Side-chain changes in an antibody Fv against a 2Fe-2S domain protein

The target was a 2Fe-2S iron-sulfur cluster binding domain-containing protein from a Bdellovibrionales bacterium.

Target sequence: MRDKVWVGEATGEKQDCETLTAVINGEKTSIPYDGKSSVLEAFISKGVDAPYSCQSGSCMACLGKVTQGKVYMDELYILSEDNVKAGECLTCQSFPAAKEVVINYDEV

Starting Fv, with VH and VL each numbered sequentially: VH: EVQLVESGGGLVQPGGSLRLSCAASGFTISDDGIHWVRQAPGKGLEWVGAINADDDKTNYADSVKGRFTISADTSKNTAYLQMNSLRAEDTAVYYCARDDADSAYNYLDYWGQGTLVTVSS VL: DIQMTQSPSSLSASVGDRVTITCRASQVVRTFLAWYQQKPGKAPKLLIYAASSLQSGVPSRFSGSGSGTDFTLTISSLQPEDFATYYCQQSVYARFTFGQGTKVEIK

In silico complex, binder last:
């Protein structure tokens, strides 16, 4: 069993996500979560213009800060432990794990 | 030494098709991104699209989406640009360029020499 | 798509002059900004990546600065071989975009 990399709120149980919110250029956009997509895929599928490039964890274009709730990734990818401690995740490789998750793209 | 060599350019009529090749050496294309960038005569650079050969992810500029397809053959270390339904405004020098996956910033560090595509009656 | 607007579109300067080219993005691109030099009949050449990092083999008279939306390429002492067109390019949003270019002519 591989350990996941958890980013965001340290307490609380994993919960099925209902709502994802992106903060981009000072604007909040909330979408319902589909239960299976990465954070990035979910935003793109709903027309949220989130930043990304590689989609494979090899660049920092999709970097975002988890300011509410938590996400997990299968591994660190290009990130360091310092990124994770600062609440930062690669949204192309992240899956939401709280009822409400907020990703702030402006604080990275 | 990293090198990229484009080939397959030429004269084609409107509505026609061409396939460009981007042969890579000195690195493995499955480790990096390959981008196509074009430049119409006397004009600036225009990004066309990209492929990450490792996972089949592609992206295209709106001006070519649905008409152009980027692919890769990792056994030949070569990327391709299939151009269909060509229009006069597709006339340009077409470059391929490397996006080094070890960088975090997606810049294009090596470029080929370019191949000219002319779309004219 | 993100628009990248360069200023000026062209300039003439003397050898030894300090040259400044600006690039403005229509949205925040953080430091995902590169500068390229292109000489007539040649492929573009990477000069600056990550807004301010100098590519290997590029003379130290070239420098880049800025983050967010406003960026500058500076040539501290213009040389005859710097006659070229310069492009900025954002790489944080998947449909990469270039500025329209700045043509630098030596008087």
């Amino acid at each position: 069993m591989r350990d996941k990399v958890w980013v965001g709120e340290a307490t609380g149980e994993k919960q099925d996500c209902e709502t994802l919110t992106a903060v981009i250029n000072g604007e909040k956009t909330s979408i319902p979560y589909d239960g299976k997509s990465s954070v990035l895929e979910a935003f793109i599928s709903k027309g949220v213009d989130a930043p990304y490039s590689c989609q494979s964890g090899s660049c920092m274009a999709c970097l975002g800060k988890v300011t509410q709730g938590k996400v997990y990734m299968d591994e660190l990818y290009i990130l360091s432990e310092d990124n994770v401690k600062a609440g930062e995740c690669l949204t192309c490789q992240s899956f939401p794990a709280a009822k409400e998750v907020v990703i702030n793209y402006d604080e990275v | 030494e990293v090198q990229l060599v484009e080939s397959g350019g030429g004269l084609v009529q409107p509505g026609g098709s061409l396939r460009l090749s981007c042969a890579a050496s000195g690195f493995t294309i499955s480790d990096d991104g390959i981008h196509w960038v074009r430049q119409a005569p006397g004009k600036g650079l225009e990004w066309v699209g990209a492929i990450n050969a490792d996972d089949d992810k592609t992206n295209y500029a709106d001006s070519v989406k649905g008409r152009f397809t980027i692919s890769a053959d990792t056994s030949k270390n070569t990327a391709y640009l299939q151009m269909n339904s060509l229009r006069a405004e597709d006339t340009a020098v077409y470059y391929c360029a490397r996006d080094d996956a070890d960088s975090a910033y997606n810049y294009l560090d090596y470029w080929g020499q370019g191949t000219l595509v002319t779309v004219s009656s | 798509d993100i628009q990248m607007t360069q200023s000026p579109s062209s300039l003439s300067a003397s050898v030894g002059d300090r040259v400044t080219i600006t690039c403005r993005a229509s949205q925040v691109v953080r430091t995902f900004l590169a500068w390229y030099q292109q000489k007539p009949g040649k492929a573009p050449k990477l000069l600056i990546y990550a807004a301010s990092s100098l590519q290997s083999g590029v003379p130290s008279r070239f420098s880049g600065s800025g983050s967010g939306t406003d960026f500058t390429l500076t040539i501290s002492s213009l040389q005859p071989e710097d006659f070229a067109t310069y492009y900025c390019q954002q790489s944080v949003y998947a449909r990469f975009t270039f500025g329209q270019g700045t043509k630098v002519e030596i008087k």

All structures and binding outcomes described here were computed, not measured.

The variant combining VH Ala104→Val and VL Val92→Ile was predicted to bind about as well as the starting design. Both positions kept their backbone hydrogen bonds, VH 104 with target Met60 and VL 92 with target Tyr52. The larger side chains reached further, valine to target Cys59 and Ile78 and isoleucine to target Pro51, but the added contact brought no clear benefit. Neither change was kept.

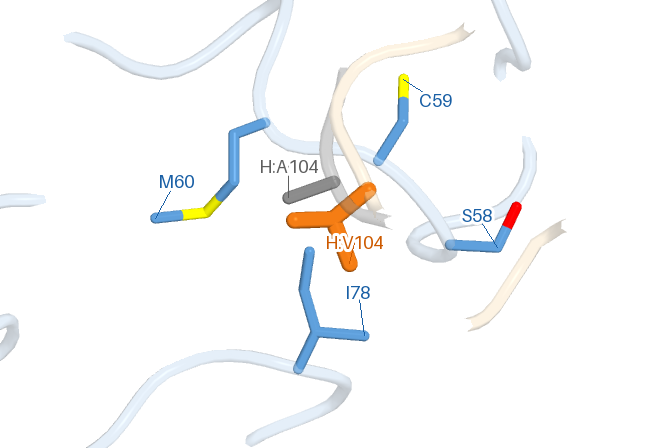
VH Ala104→Val beside target Cys59, Met60 and Ile78, with the old side chain gray, the new one orange and target residues blue. Throughout, dashed lines are the polar contacts of just the one model drawn; the text follows the consensus of the predictions, so the two can differ.

The modeled complex suggested that VH Ala101→Asn with VL Ser91→Thr left binding essentially unchanged. Like the alanine, Asn101 only grazed the target, near Cys54 and Ser58, while Thr91 gave up the serine's faint contact with target Ser53 and Ala61. Elsewhere, VH Asn52 switched its hydrogen bond from target Ser56 to the backbone of Cys54. The pair was set aside.

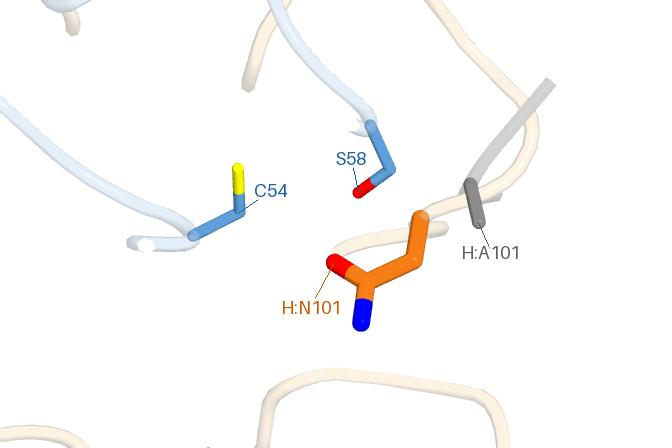
VH Ala101→Asn near target Cys54 and Ser58.

VH Ala101→Asn on its own was also neutral in the prediction. The asparagine now rested against target Ser58, but its amide made no hydrogen bond to the target. Comparison with the previous variant implied that threonine at VL 91 had mattered little as well. The starting design remained the best so far.

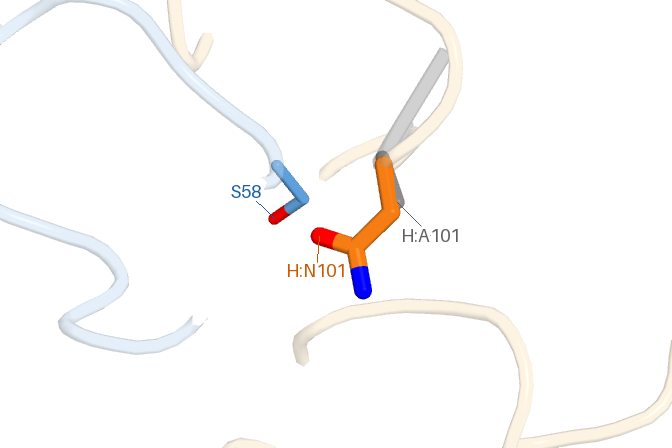
VH Ala101→Asn next to target Ser58.

Applied together, VH Ala104→Met and VL Arg30→Tyr yielded a much looser predicted binder, and the complex could not be modeled reliably. Arg30 had donated hydrogen bonds to the backbone of target Met60 and Ala61 and lain against Val108, an arrangement that tyrosine would struggle to reproduce. Methionine might also have crowded the place where Ala104 met target Met60. Either change could have been responsible, and both were dropped.

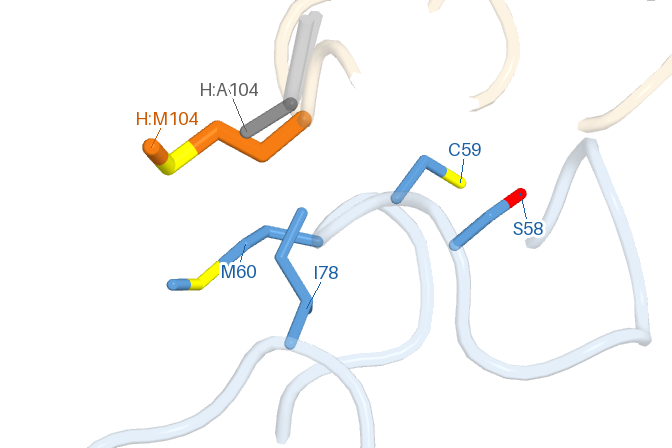
VH Ala104→Met, laid onto the earlier design's pose, with target Cys59, Met60 and Ile78.

With VH Asn59→Ala and VL Tyr93→Leu, predicted affinity sank below that of the starting design. Again no dependable binding arrangement emerged. Asn59 had only brushed target Tyr52, Ser53 and Gln55, whereas Tyr93 had covered target Ala50 and Pro51. Aromatic rings pair well with proline, so removing the ring was a plausible cause, though an untested one. The variant was discarded.

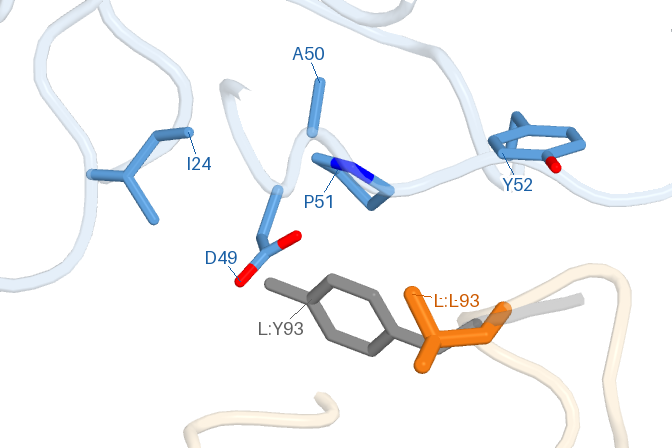
VL Tyr93→Leu, superimposed on the earlier design's pose, with target Ala50, Pro51 and Tyr52.

The variant carrying VH Asn106→Pro and VL Val92→Met behaved in the model as an improved binder. Proline gave up the asparagine's hydrogen bond to target Ser53 and instead nestled against Ser53 and Cys59. Methionine shifted the contact at VL 92 from target Ala61 to Pro51 and preserved the backbone bond to Tyr52. Proline may have stiffened CDR-H3, or methionine may have fitted the target loop better, but their contributions could not be separated. This became the best design so far.

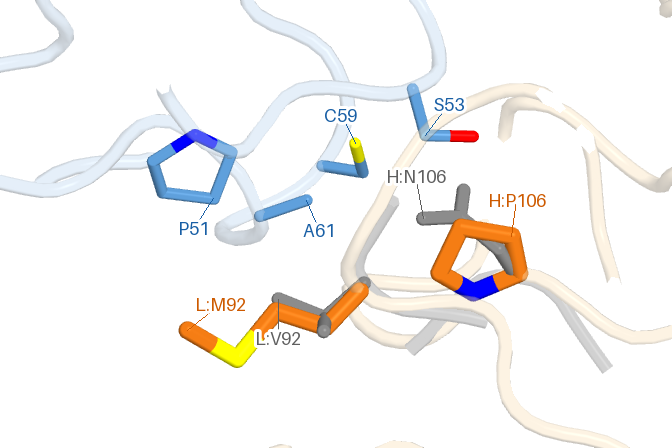
VL Val92→Met and VH Asn106→Pro with target Pro51, Ser53, Cys59 and Ala61.

Modeling suggested that VL Ser91→Asp loosened binding relative to this new design. Aspartate, like serine, lay just at the edge of target Ser53 and Ala61, and VH Pro106 lost its contact with target Cys59. A carboxylate is costly to shield from water without a compensating partner, which may explain why it fared worse than the uncharged threonine had. Serine was retained.

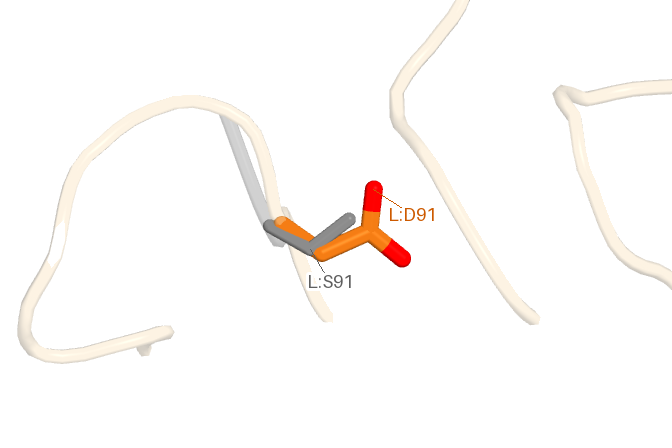
VL Ser91→Asp, with no target residue close enough to be drawn.

VH Asn59→Met with VH Ser103→Thr was a predicted loss for binding. In the best design so far, Asn59 hydrogen-bonded to target Tyr52, and methionine replaced that bond with nonpolar contact. Thr103 stayed as marginal to target Ser58 and Cys59 as the serine had been. The contacts could not assign the loss to either change, and neither was adopted.

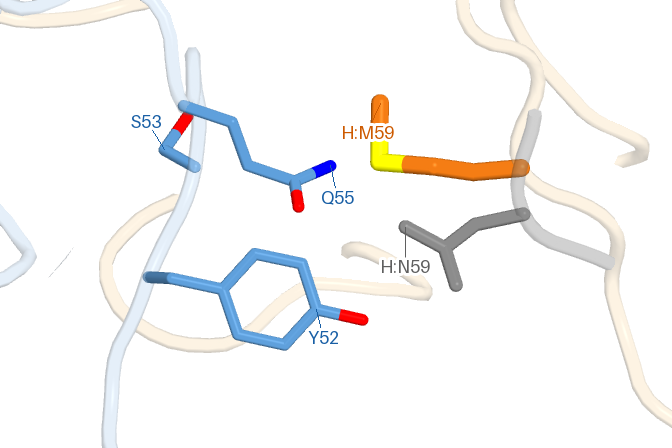
VH Asn59→Met among target Tyr52, Ser53 and Gln55.

VH Asn59→Thr and VH Ala101→Phe yielded a predicted binder equivalent to the best design so far. Threonine also gave up the hydrogen bond to target Tyr52, while the phenylalanine ring reached target Cys54. Either the bond was dispensable or the new contact offset its loss. Position 101 had now accepted both a polar and an aromatic replacement without an evident gain, and the pair was not kept.

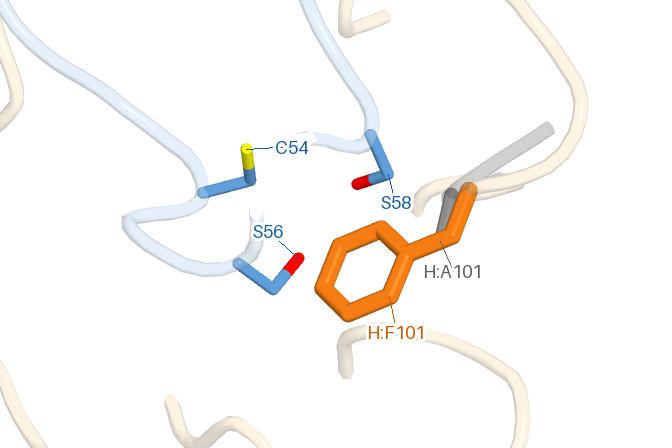
VH Ala101→Phe beside target Cys54, Ser56 and Ser58.

For VH Asp55→Glu with VL Ala94→Met, computed affinity rose above that of the best design so far. Met94 kept the alanine's backbone hydrogen bond and contact with target Tyr52, and its long, flexible side chain extended to Ser53. VH Asn59 also gained a hydrogen bond to target Gln55. Neither acidic residue at VH 55 touched the target consistently, so methionine offered the more visible explanation, although an indirect effect of glutamate remained possible. Both changes were carried forward.

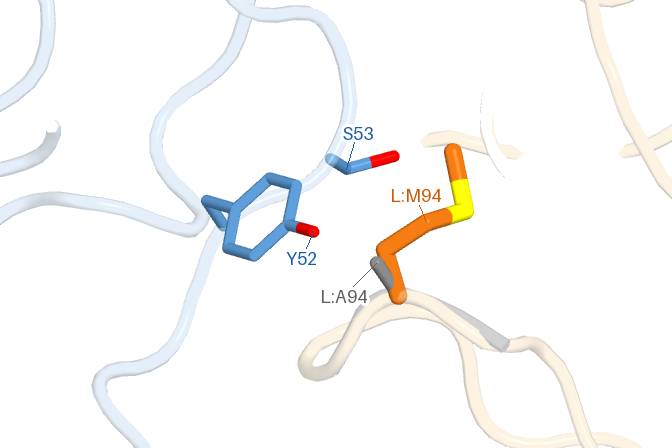
VL Ala94→Met with target Tyr52 and Ser53.

The variant with VH Ser103→Leu and VL Met94→Ile behaved as a compromised binder in the prediction. Isoleucine preserved the methionine's contacts with target Tyr52 and Ser53, and leucine lost only the serine's slight contact with target Ser58 and Cys59. These differences did not readily explain the decline, though both variants that enlarged VH Ser103 had now fared worse. The changes were rejected.

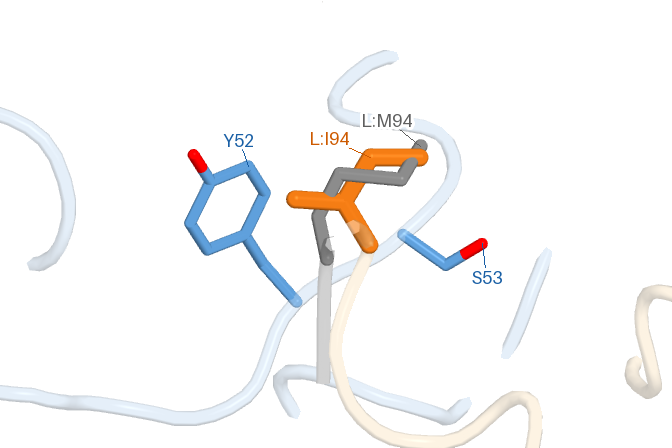
VL Met94→Ile with target Tyr52 and Ser53.

The modeled complex indicated that VH Lys57→Thr weakened binding. Lys57 had lain along target Gln55 and formed a salt bridge with Glu41, on a target helix. The short, uncharged threonine still touched Gln55 but could not make the bridge. Since this was the only change, the result pointed to the value of that charge pair, and lysine stayed.

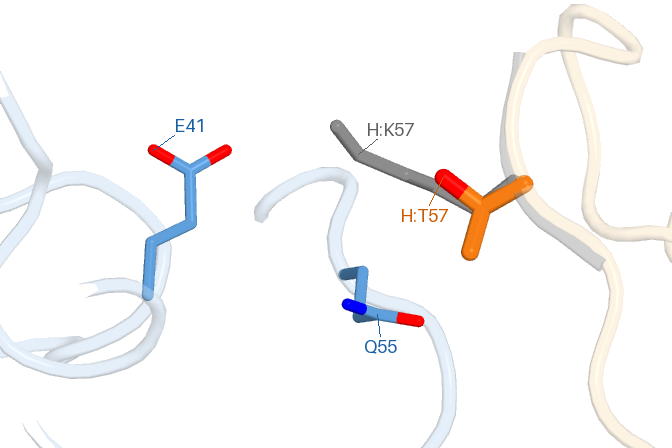
VH Lys57→Thr with target Glu41 and Gln55.

VL Tyr93→Phe with VL Met94→Ser counted as a loss for predicted binding. Phenylalanine still covered target Ala50 and Pro51. Serine added a hydrogen bond to target Tyr52 but no longer reached Ser53, and the bond from VH Asn59 to target Gln55 disappeared. The new polar contact apparently failed to make up for what was removed, whether that was the methionine's bulk or the tyrosine's hydroxyl. Neither change was retained.

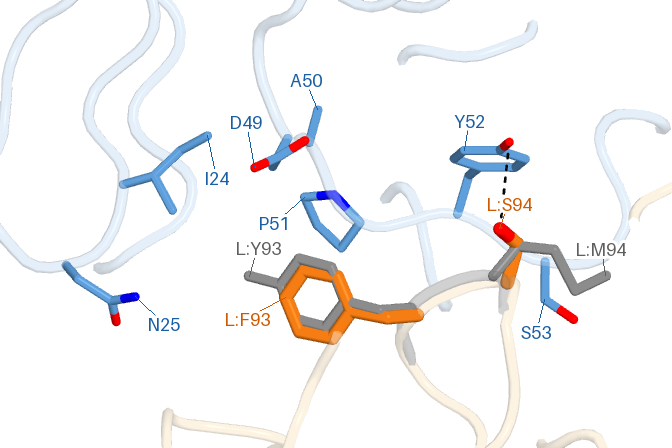
VL Tyr93→Phe and Met94→Ser along target Ala50, Pro51, Tyr52 and Ser53.

VL Phe96→Trp yielded a tighter predicted binder of the target. Phenylalanine had scarcely reached target Ser53, whereas tryptophan both pressed against it and hydrogen-bonded to it. VL Ser91 gained a backbone hydrogen bond to the same residue. The indole probably suited this spot because it combines a larger ring with an NH donor, which phenylalanine lacks. This variant became the best design so far.

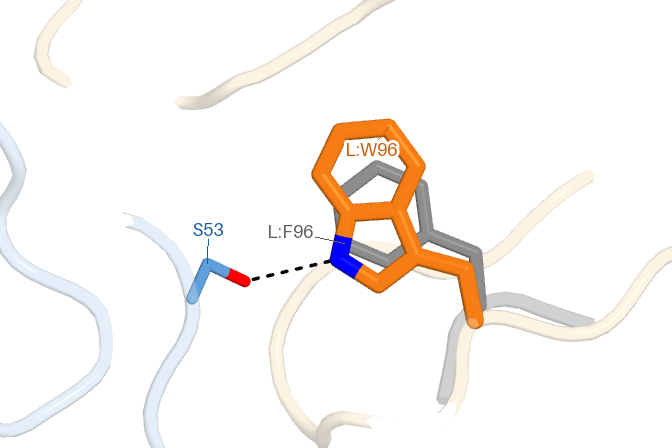
VL Phe96→Trp next to target Ser53.

With VH Ala104→Val and VL Ser91→Gly, predicted affinity fell far below that of the best design so far. Both backbone hydrogen bonds, to target Met60 and Ser53 respectively, survived, and valine added contact with target Met60 and Ile78, so the contacts did not explain the fall. Valine had been tolerated earlier, which cast suspicion on glycine making CDR-L3 too flexible, but the surrounding residues had changed since then. The pair was discarded.

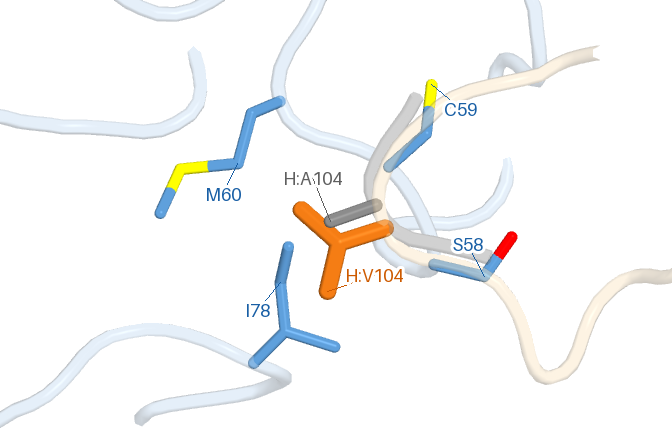
VH Ala104→Val with target Cys59, Met60 and Ile78.

The best design overall carried VH Asp55→Glu and Asn106→Pro together with VL Val92→Met, Ala94→Met and Phe96→Trp. It was predicted to bind far better than the starting Fv, through a confidently modeled interface.

Final sequence: VH: EVQLVESGGGLVQPGGSLRLSCAASGFTISDDGIHWVRQAPGKGLEWVGAINADEDKTNYADSVKGRFTISADTSKNTAYLQMNSLRAEDTAVYYCARDDADSAYPYLDYWGQGTLVTVSS VL: DIQMTQSPSSLSASVGDRVTITCRASQVVRTFLAWYQQKPGKAPKLLIYAASSLQSGVPSRFSGSGSGTDFTLTISSLQPEDFATYYCQQSMYMRWTFGQGTKVEIK

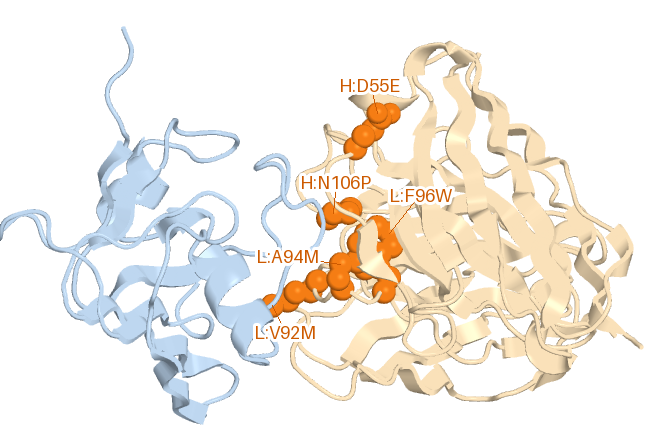
The whole final complex, with the target pale blue, the binder pale orange and side chains that differ from the start shown as orange spheres.

The predictions favored a binder that gripped the target loop from Ala50 to Ala61 through backbone hydrogen bonds, made by VL 92 and 94 to Tyr52, VL 91 to Ser53, VH 101 to Ser58 and VH 104 to Met60. Around these, they favored tyrosine at VL 93 and methionine at VL 92 against target Pro51, methionine at VL 94 across target Tyr52 and Ser53, and proline at VH 106 against target Cys59. Single changes gave the clearest support to a large ring with a hydrogen-bond donor at VL 96, facing target Ser53, and a long, positive side chain at VH 57, facing target Glu41. VL Arg30 and Phe32 held target Met60 and Ala61, while VH Asn52 and Asn59 supplied polar contacts to the loop.

The predictions disfavored a negative charge at VL 91 and, on the weaker evidence of paired changes, glycine there, enlargement of VH Ser103, and replacement of VL Arg30, Tyr93 or Met94. Extra bulk at VH 101 or 104 brought no predicted gain, even where it touched more of the target.